# Refining a minibinder against an NlpE N-terminal domain protein

The target is an NlpE N-terminal domain-containing protein from Flavobacterium.

Target sequence: MKTLVALMAVACLASQEVKLEGKYRIEFEKKYQQQTYQITFQGDVYTKRWPDAVTSKGKIKYEKYTAILRKDMEEDPVEIDLRDVGKDTIHFSTRSKRDQSKVVNRGLLIRVK

Starting binder sequence: ELLAELDVLVQMDPDEDEVVINFHKNGVSVQIDVFKDENGDVKAEAEVQRLDADSDEDDTTPFKARRVLELEKEGDGYRVSLTVTE

Structure prediction before any mutation:
Amino acid sequence: MKTLVALMAVACLASQEVKLEGKYRIEFEKKYQQQTYQITFQGDVYTKRWPDAVTSKGKIKYEKYTAILRKDMEEDPVEIDLRDVGKDTIHFSTRSKRDQSKVVNRGLLIRVK
Amino acid sequence: ELLAELDVLVQMDPDEDEVVINFHKNGVSVQIDVFKDENGDVKAEAEVQRLDADSDEDDTTPFKARRVLELEKEGDGYRVSLTVTE
Repeated sequence: MKTLVALMAVACLASQEVKLEGKYRIEFEKKYQQQTYQITFQGDVYTKRWPDAVTSKGKIKYEKYTAILRKDMEEDPVEIDLRDVGKDTIHFSTRSKRDQSKVVNRGLLIRVK
Repeated sequence: ELLAELDVLVQMDPDEDEVVINFHKNGVSVQIDVFKDENGDVKAEAEVQRLDADSDEDDTTPFKARRVLELEKEGDGYRVSLTVTE
């Protein structure tokens, strides 16, 4: 009987792994006046889709509390708060590629149904 | 040929010394970096790239685009104007 409880506990821990999944719309804080886009998370891949229907893809780098989106070193990394996963809105910040101690914009991922 | 055009008012809070605006049109990705230098002077730089469909692809092909970037103080912010032409 205790072996079954141990298996259930291990299964529960595995099922608690936080992953981004689904489709979201990006909304920046109002002061940034910048073009929004949609982003889809599937597996370890994200896909951005801009209003002109052009897409780009990249890999999601998962850390303990943060998912990092960065296609290459020429981009400012987007950091997504994994503590918000499962909610309809998820906070993100973008860091400066020149000085990653600086946040250069902020906003929300808003779930698209 | 006009590839992209942007005219925006950028507001910087007193505790901010850098703001980045990203814009994408006609397969061209534009990033405008508005920042305070060490003297407190506000400057702007624009990077223009062709949108890469693959994340692992090395962009060794030169992207030739003429860019005209203007920055003008307007009220509590800065008007940023960018024109990108081929």

All structures and binding effects described here are computed predictions, not measurements.

## Design 1

Changing the binder's Glu47 to Ser and Asp52 to Gly leaves predicted binding about the same. Glu47 forms a salt bridge with target Lys97 but also sits near the negative target Glu74. Serine gives up both the attraction and the repulsion, which may cancel. Loop position 52 is peripheral either way. The starting sequence remains the template, the best design so far and the basis for the next changes.

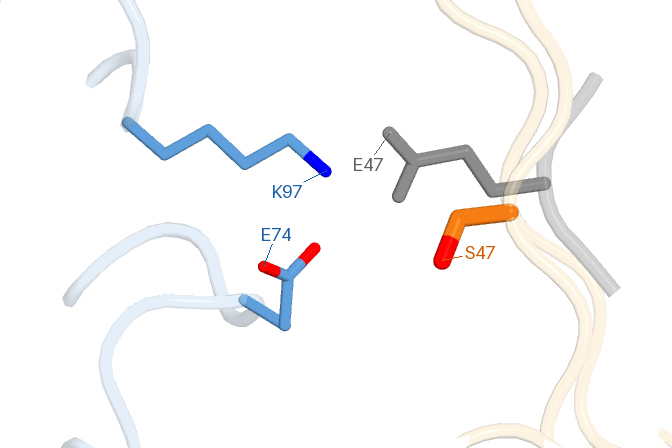
Glu47 to Ser beside target Glu74 and Lys97, with the old side chain gray, the new one orange and target residues blue. Only one of the repeated predictions is pictured each time, with dashes for its possible hydrogen bonds; some don't hold up in repeat predictions, and the text doesn't count them.

## Design 2

Gln11 to Met, Glu18 to Lys, Val20 to Met and Glu45 to Asp are together predicted to weaken binding. No reliable bound arrangement emerges, so the template offers the only clues. There, binder Glu18 and Glu45 both pair with target Arg98, and Val20 rests against target Val104. Reversing one charge and shortening the other acid could undo that pairing. The changes are dropped.

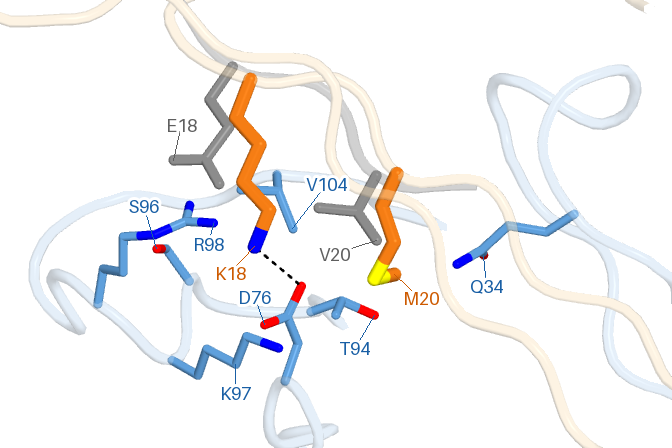
Glu18 to Lys and Val20 to Met, with target residues including Ser96, Arg98 and Val104.

## Design 3

Lys25 to Glu with Glu47 to Leu is predicted to strengthen binding. Leucine, on strand 4, only grazes target Glu74 but removes a negative charge beside it, and binder Arg66 gains a salt bridge to that glutamate. Position 25 stays marginal, near target Asp52. Serine also removed the charge at 47 without a gain, so leucine's nonpolar bulk or the change at 25 may contribute. This becomes the template.

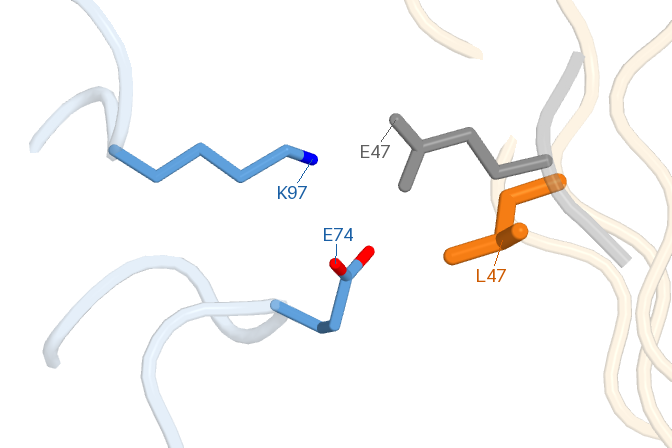
Glu47 to Leu, with target Glu74 and Lys97.

## Design 4

Predicted binding strengthens with Gln11 to Ile, Ser29 to Asp, Gln31 to Val and Ala53 to Lys. None of the new side chains makes more than a light contact, and position 31 loses its hydrogen bond to target Lys97. The binder shifts, however: its Val10 settles against target Tyr32, and its Val20 and Asn22 form backbone hydrogen bonds with target Gln33. This repositioning may explain the gain. All four changes are carried forward.

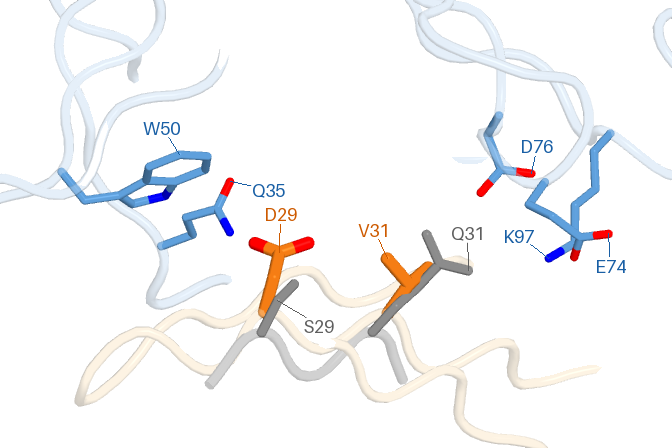
Gln31 to Val and Ser29 to Asp, with target Gln35, Trp50, Glu74, Asp76 and Lys97.

## Design 5

Ile11 to Gln, Asp56 to Asn, Ala65 to Val and Ser81 to Val have little net effect on predicted binding. Either residue at binder position 11 only brushes target Lys30 and Tyr32. Position 56 loses a faint contact with target Lys57, while 65 and 81 have no lasting contact to lose. The template is unchanged.

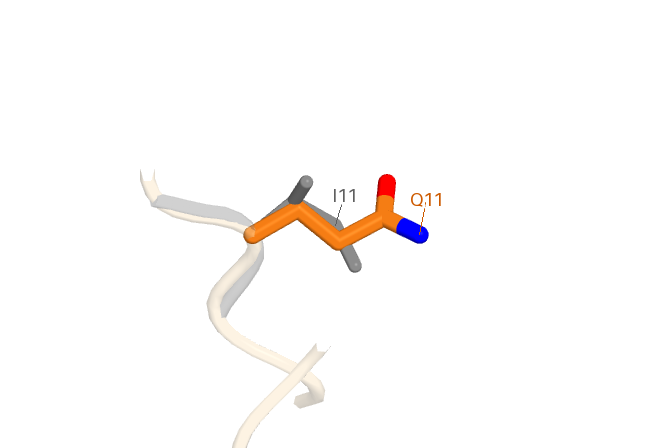
Ile11 to Gln, with no target residue near enough to be drawn.

## Design 6

The combination of Ile11 to Gln, Gln49 to Glu and Thr60 to Ser is predicted to strengthen binding. Binder Gln49, on strand 4, has no stable partner, whereas glutamate forms a salt bridge with target Lys71. That is a plausible contributor, since position 11 remains peripheral and position 60 makes no steady contact. This design is the new template.

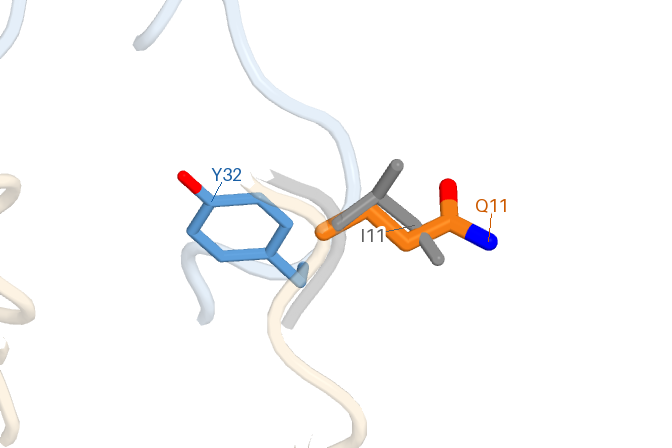
Ile11 to Gln near target Tyr32.

## Design 7

Asp13 to Ser, Asp17 to Gln, Glu18 to Thr and Val19 to Arg are predicted to weaken binding sharply. The complex cannot be modelled with confidence. In the template, binder Asp13 pairs with target Lys30, Asp17 lies against target Lys102, and Glu18 hydrogen-bonds to target Ser96. Removing three acids and adding an arginine probably suits these lysine-bearing surfaces poorly. None is kept.

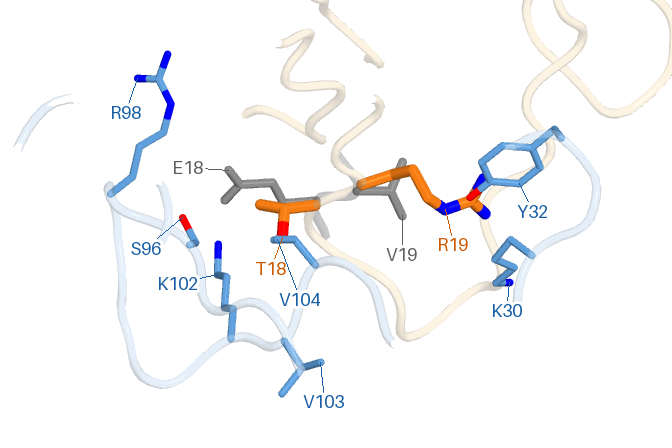
Glu18 to Thr and Val19 to Arg, laid onto the template's pose, with target residues including Lys30, Ser96, Arg98 and Val104.

## Design 8

A large predicted weakening follows Glu45 to Arg and Leu51 to Met, both on strand 4. Binder Glu45 forms a salt bridge with target Arg98, so arginine turns attraction into repulsion. Leu51 sits against the nonpolar target side chains Trp50 and Val54, and the more flexible methionine does not hold that contact. Either loss could matter, and the template stays.

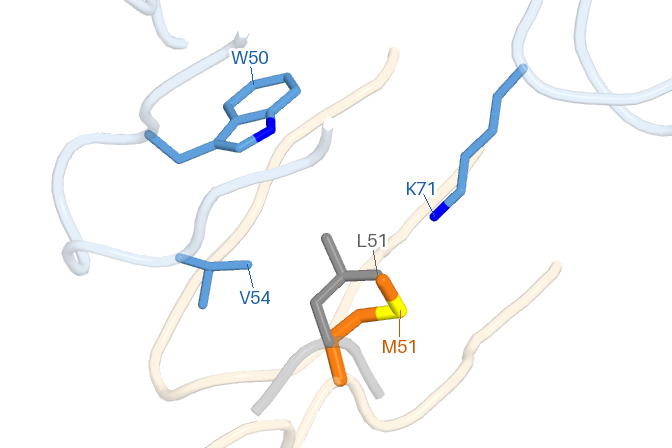
Leu51 to Met, with target Trp50, Val54 and Lys71.

## Design 9

Asn22 to Gln, Val31 to Ala, Glu45 to Asp and Lys64 to Arg are predicted to weaken binding greatly. Though chemically conservative, each alters reach or shape. Binder Gln22 loses asparagine's fit against target Phe28 and Gln35, Asp45 scarcely reaches target Arg98, and Arg64 fails to keep lysine's salt bridge to target Asp72. Ala31 gives up a light contact with target Asp76. The design is set aside.

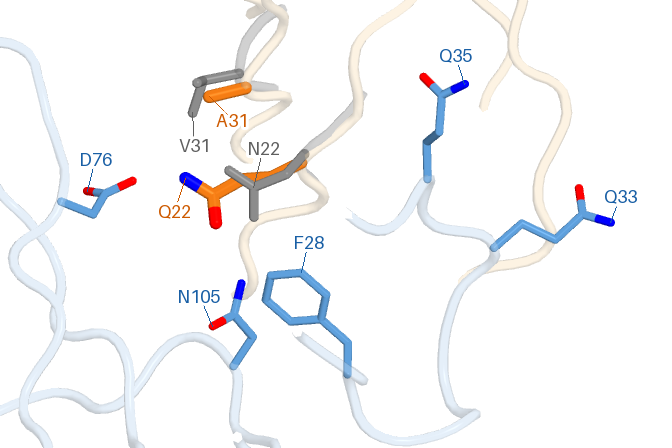
Asn22 to Gln and Val31 to Ala, with target Phe28, Gln33, Gln35, Asp76 and Asn105.

## Design 10

Asp13 to Thr, Asn22 to His and Glu49 to Asp together weaken predicted binding. The binder loses salt bridges from position 13 to target Lys30 and from 49 to target Lys71. His22 hydrogen-bonds to target Gln35 but leaves target Phe28, and binder Val20 loses its backbone bonds with target Val104 and Asn105. New contacts elsewhere apparently do not compensate, so the template stands.

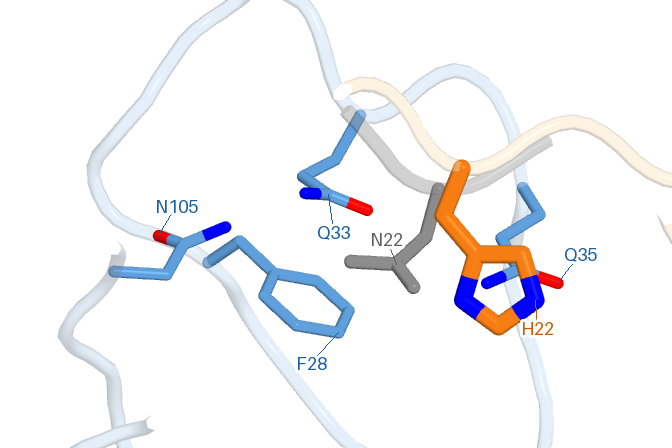
Asn22 to His, with target Phe28, Gln33, Gln35 and Asn105.

## Design 11

With His24 to Arg and Asn26 to Glu, binding is predicted to weaken substantially. Binder His24, at the end of strand 2, nestles among target Gln35, Trp50, Asp52 and Val54 and hydrogen-bonds to the aspartate. Arginine keeps only Trp50 and Val54, suggesting that the compact ring fits better than a long cation. Glu26 loses a slight contact with target Asp52, whose charge may repel it. Both changes are discarded.

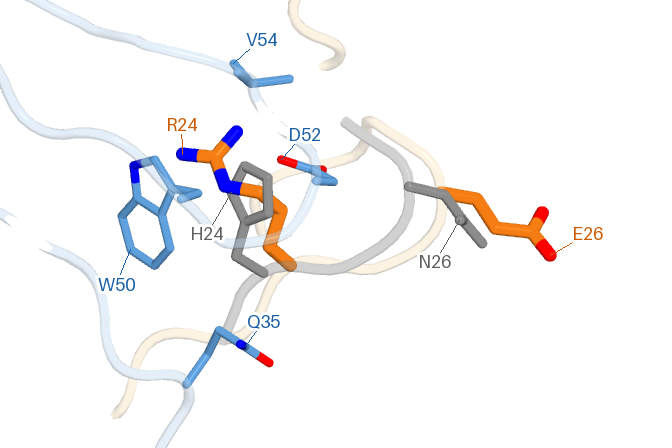
His24 to Arg and Asn26 to Glu, with target Gln35, Trp50, Asp52 and Val54.

## Design 12

Val10 to Met, Glu18 to Arg and Val20 to Tyr are predicted to weaken binding considerably. Binder Arg18 loses glutamate's hydrogen bond to target Ser96 and brings positive charge near target Arg98. Tyr20 gains a hydrogen bond to target Asp76 but loses a backbone bond with target Asn105, while Met10 keeps valine's contact with target Tyr32. The charge reversal is a likely cause, though it is not tested alone. The template is retained.

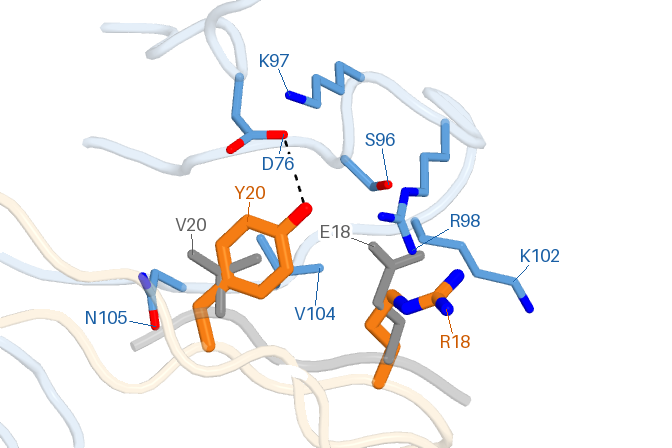
Val20 to Tyr and Glu18 to Arg, with target residues including Asp76, Ser96, Arg98, Val104 and Asn105.

## Design 13

Predicted binding weakens severely with Glu16 to Arg, Glu18 to Arg, Val31 to Ile and Phe35 to Trp. No dependable binding mode is found. Two arginines replace acids that lie near target Lys30 and Ser96 in the template, and tryptophan enlarges a ring resting on target Arg98. Added positive charge again looks unfavorable, but the four effects cannot be separated. Nothing carries forward.

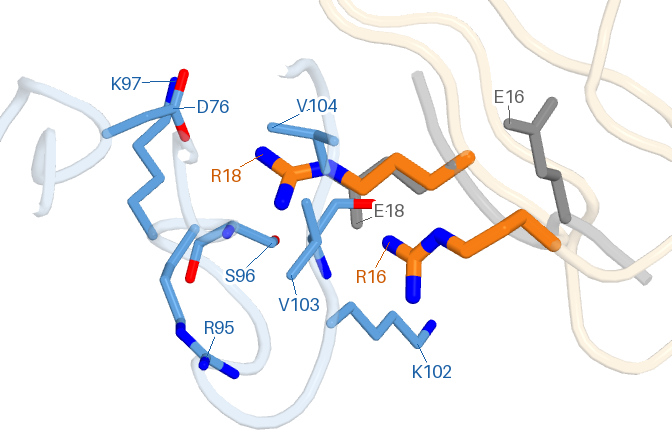
Glu18 to Arg and Glu16 to Arg, laid onto the template's pose, with target residues including Ser96, Lys97, Lys102 and Val104.

## Design 14

Ile21 to Ser, Pro62 to Leu and Arg67 to Lys are predicted to strengthen binding. On strand 2, Ile21 lies against target Tyr32, whereas serine contacts target Gln34. New backbone hydrogen bonds link binder Leu9, Gln11 and Asn22 to target Gln33, Lys30 and Gln34, respectively. The smaller side chain may let the chains approach more closely. Positions 62 and 67 make no steady contact, though they could affect the fold. All three enter the template.

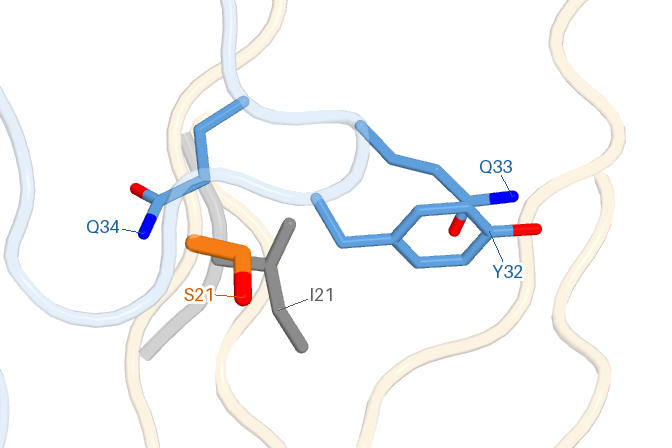
Ile21 to Ser, with target Tyr32, Gln33 and Gln34.

## Design 15

Gln11 to Asp with Phe35 to Ala leaves predicted binding essentially unchanged. Binder position 11 keeps its backbone hydrogen bond with target Lys30. Alanine gives up most of the phenyl ring's contact with target Arg98, which suggests that this contact is dispensable, unless Asp11 offsets its loss. The template stays as it is.

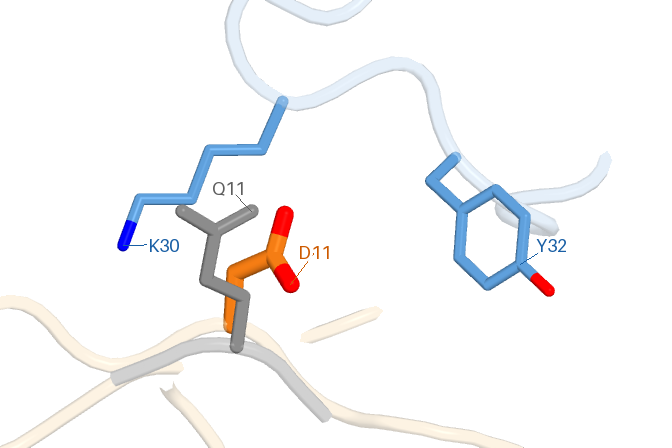
Gln11 to Asp, with target Lys30 and Tyr32.

## Design 16

Glu16 to Asp, Val19 to Ser and Glu49 to Phe make little difference to predicted binding. Binder position 16 loses its salt bridge to target Lys30, but binder Asp13 gains one, and position 19 stays peripheral. Phe49 trades the salt bridge with target Lys71 for packing against target Asp72 and Glu75, and removes a repulsion with the latter. These exchanges may balance out. The changes are not adopted.

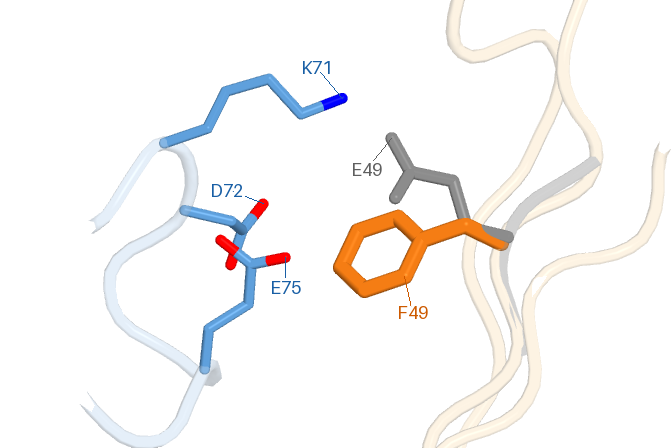
Glu49 to Phe, with target Lys71, Asp72 and Glu75.

## Design 17

Val20 to Ile and Ser60 to Asn are predicted to strengthen binding. Isoleucine keeps valine's packing and backbone pairing with target Val104, and also packs against target Asp76, Thr94 and Asn105. One extra carbon seems to fill this space while preserving the branched shape that suits a strand. In the binder's loop, Asn60 keeps serine's hydrogen bond to the backbone of target Thr55, making position 20 the likelier source of the gain. This becomes the template.

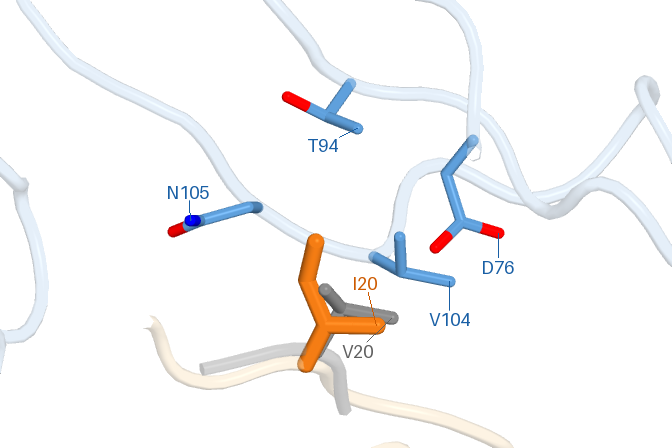
Val20 to Ile, with target Asp76, Thr94, Val104 and Asn105.

## Design 18

Phe23 to Leu paired with Thr61 to Tyr is predicted to weaken binding. Binder Phe23 lays its ring against target Gln33, which the smaller leucine only skims, and nearby binder Ser21 loses its contact with target Gln34. Tyr61 gives up threonine's faint contact with target Lys71. Looser packing along strand 2 is a reasonable explanation. Neither change is kept.

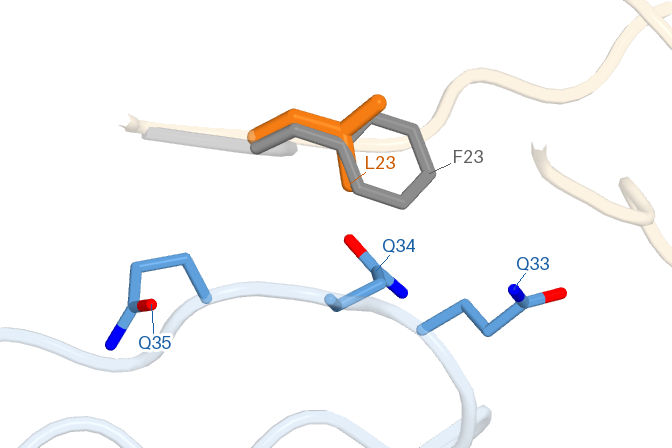
Phe23 to Leu, with target Gln33, Gln34 and Gln35.

## Design 19

Lys53 to Trp, Lys64 to His and Arg66 to His are predicted to weaken binding markedly. On strand 5, binder Lys64 and Arg66 form salt bridges with target Asp72 and Glu74. Histidine, shorter and mostly uncharged, preserves neither, which probably accounts for much of the loss. Trp53, like the lysine it replaces, hardly meets target Val54. The template is kept.

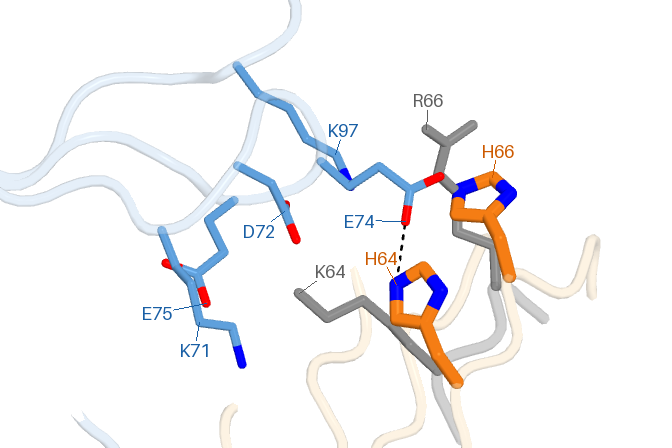
Lys64 to His and Arg66 to His, with target Lys71, Asp72, Glu74, Glu75 and Lys97.

## What the target wants from a binder

Design 17 is the best overall, with a confidently modelled interface and much stronger predicted binding than the starting design.

Final binder sequence: ELLAELDVLVQMDPDEDEVISNFHENGVDVVIDVFKDENGDVKAEALVERLDKDSDEDDNTLFKARKVLELEKEGDGYRVSLTVTE

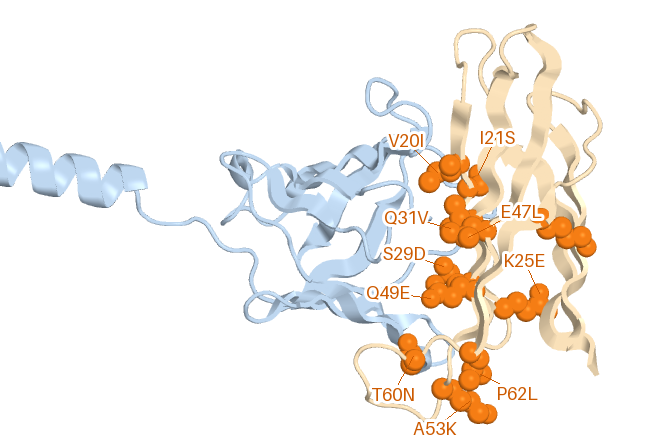
The final complex, with the target pale blue, the binder pale orange and side chains that differ from the start as orange spheres.

Because the changes come in groups, the preferences at single positions are inferences.

The predictions favor a closely fitted strand 2. Binder Ile20 packs around target Val104, Ser21 and Asn22 meet target Gln34, and Asn22 also touches target Phe28 and pairs its backbone with target Gln35. Phe23 covers target Gln33. His24 and strand 4's Leu51 share target Trp50 and Val54, with the histidine also bonding to target Asp52.

They also favor charges matched to each patch. Binder Glu18, Asp33 and Glu45 surround target Arg98, and Glu16 pairs with target Lys30. Binder Lys64 and Arg66 reach the acidic loop at target Asp72 and Glu74, with uncharged Leu47 alongside. Position 49 accepts either glutamate or phenylalanine, and positions 11 and 35 appear tolerant.

The predictions disfavor positive charge at binder positions 18 and 45, shortened acids at 45 and 49, and loss of the lysine at 64. Designs with methionine or tyrosine at 20, larger residues at 22, leucine at 23, arginine at 24 or methionine at 51 also fare worse, so the right length and shape seem to matter as much as the right chemical class.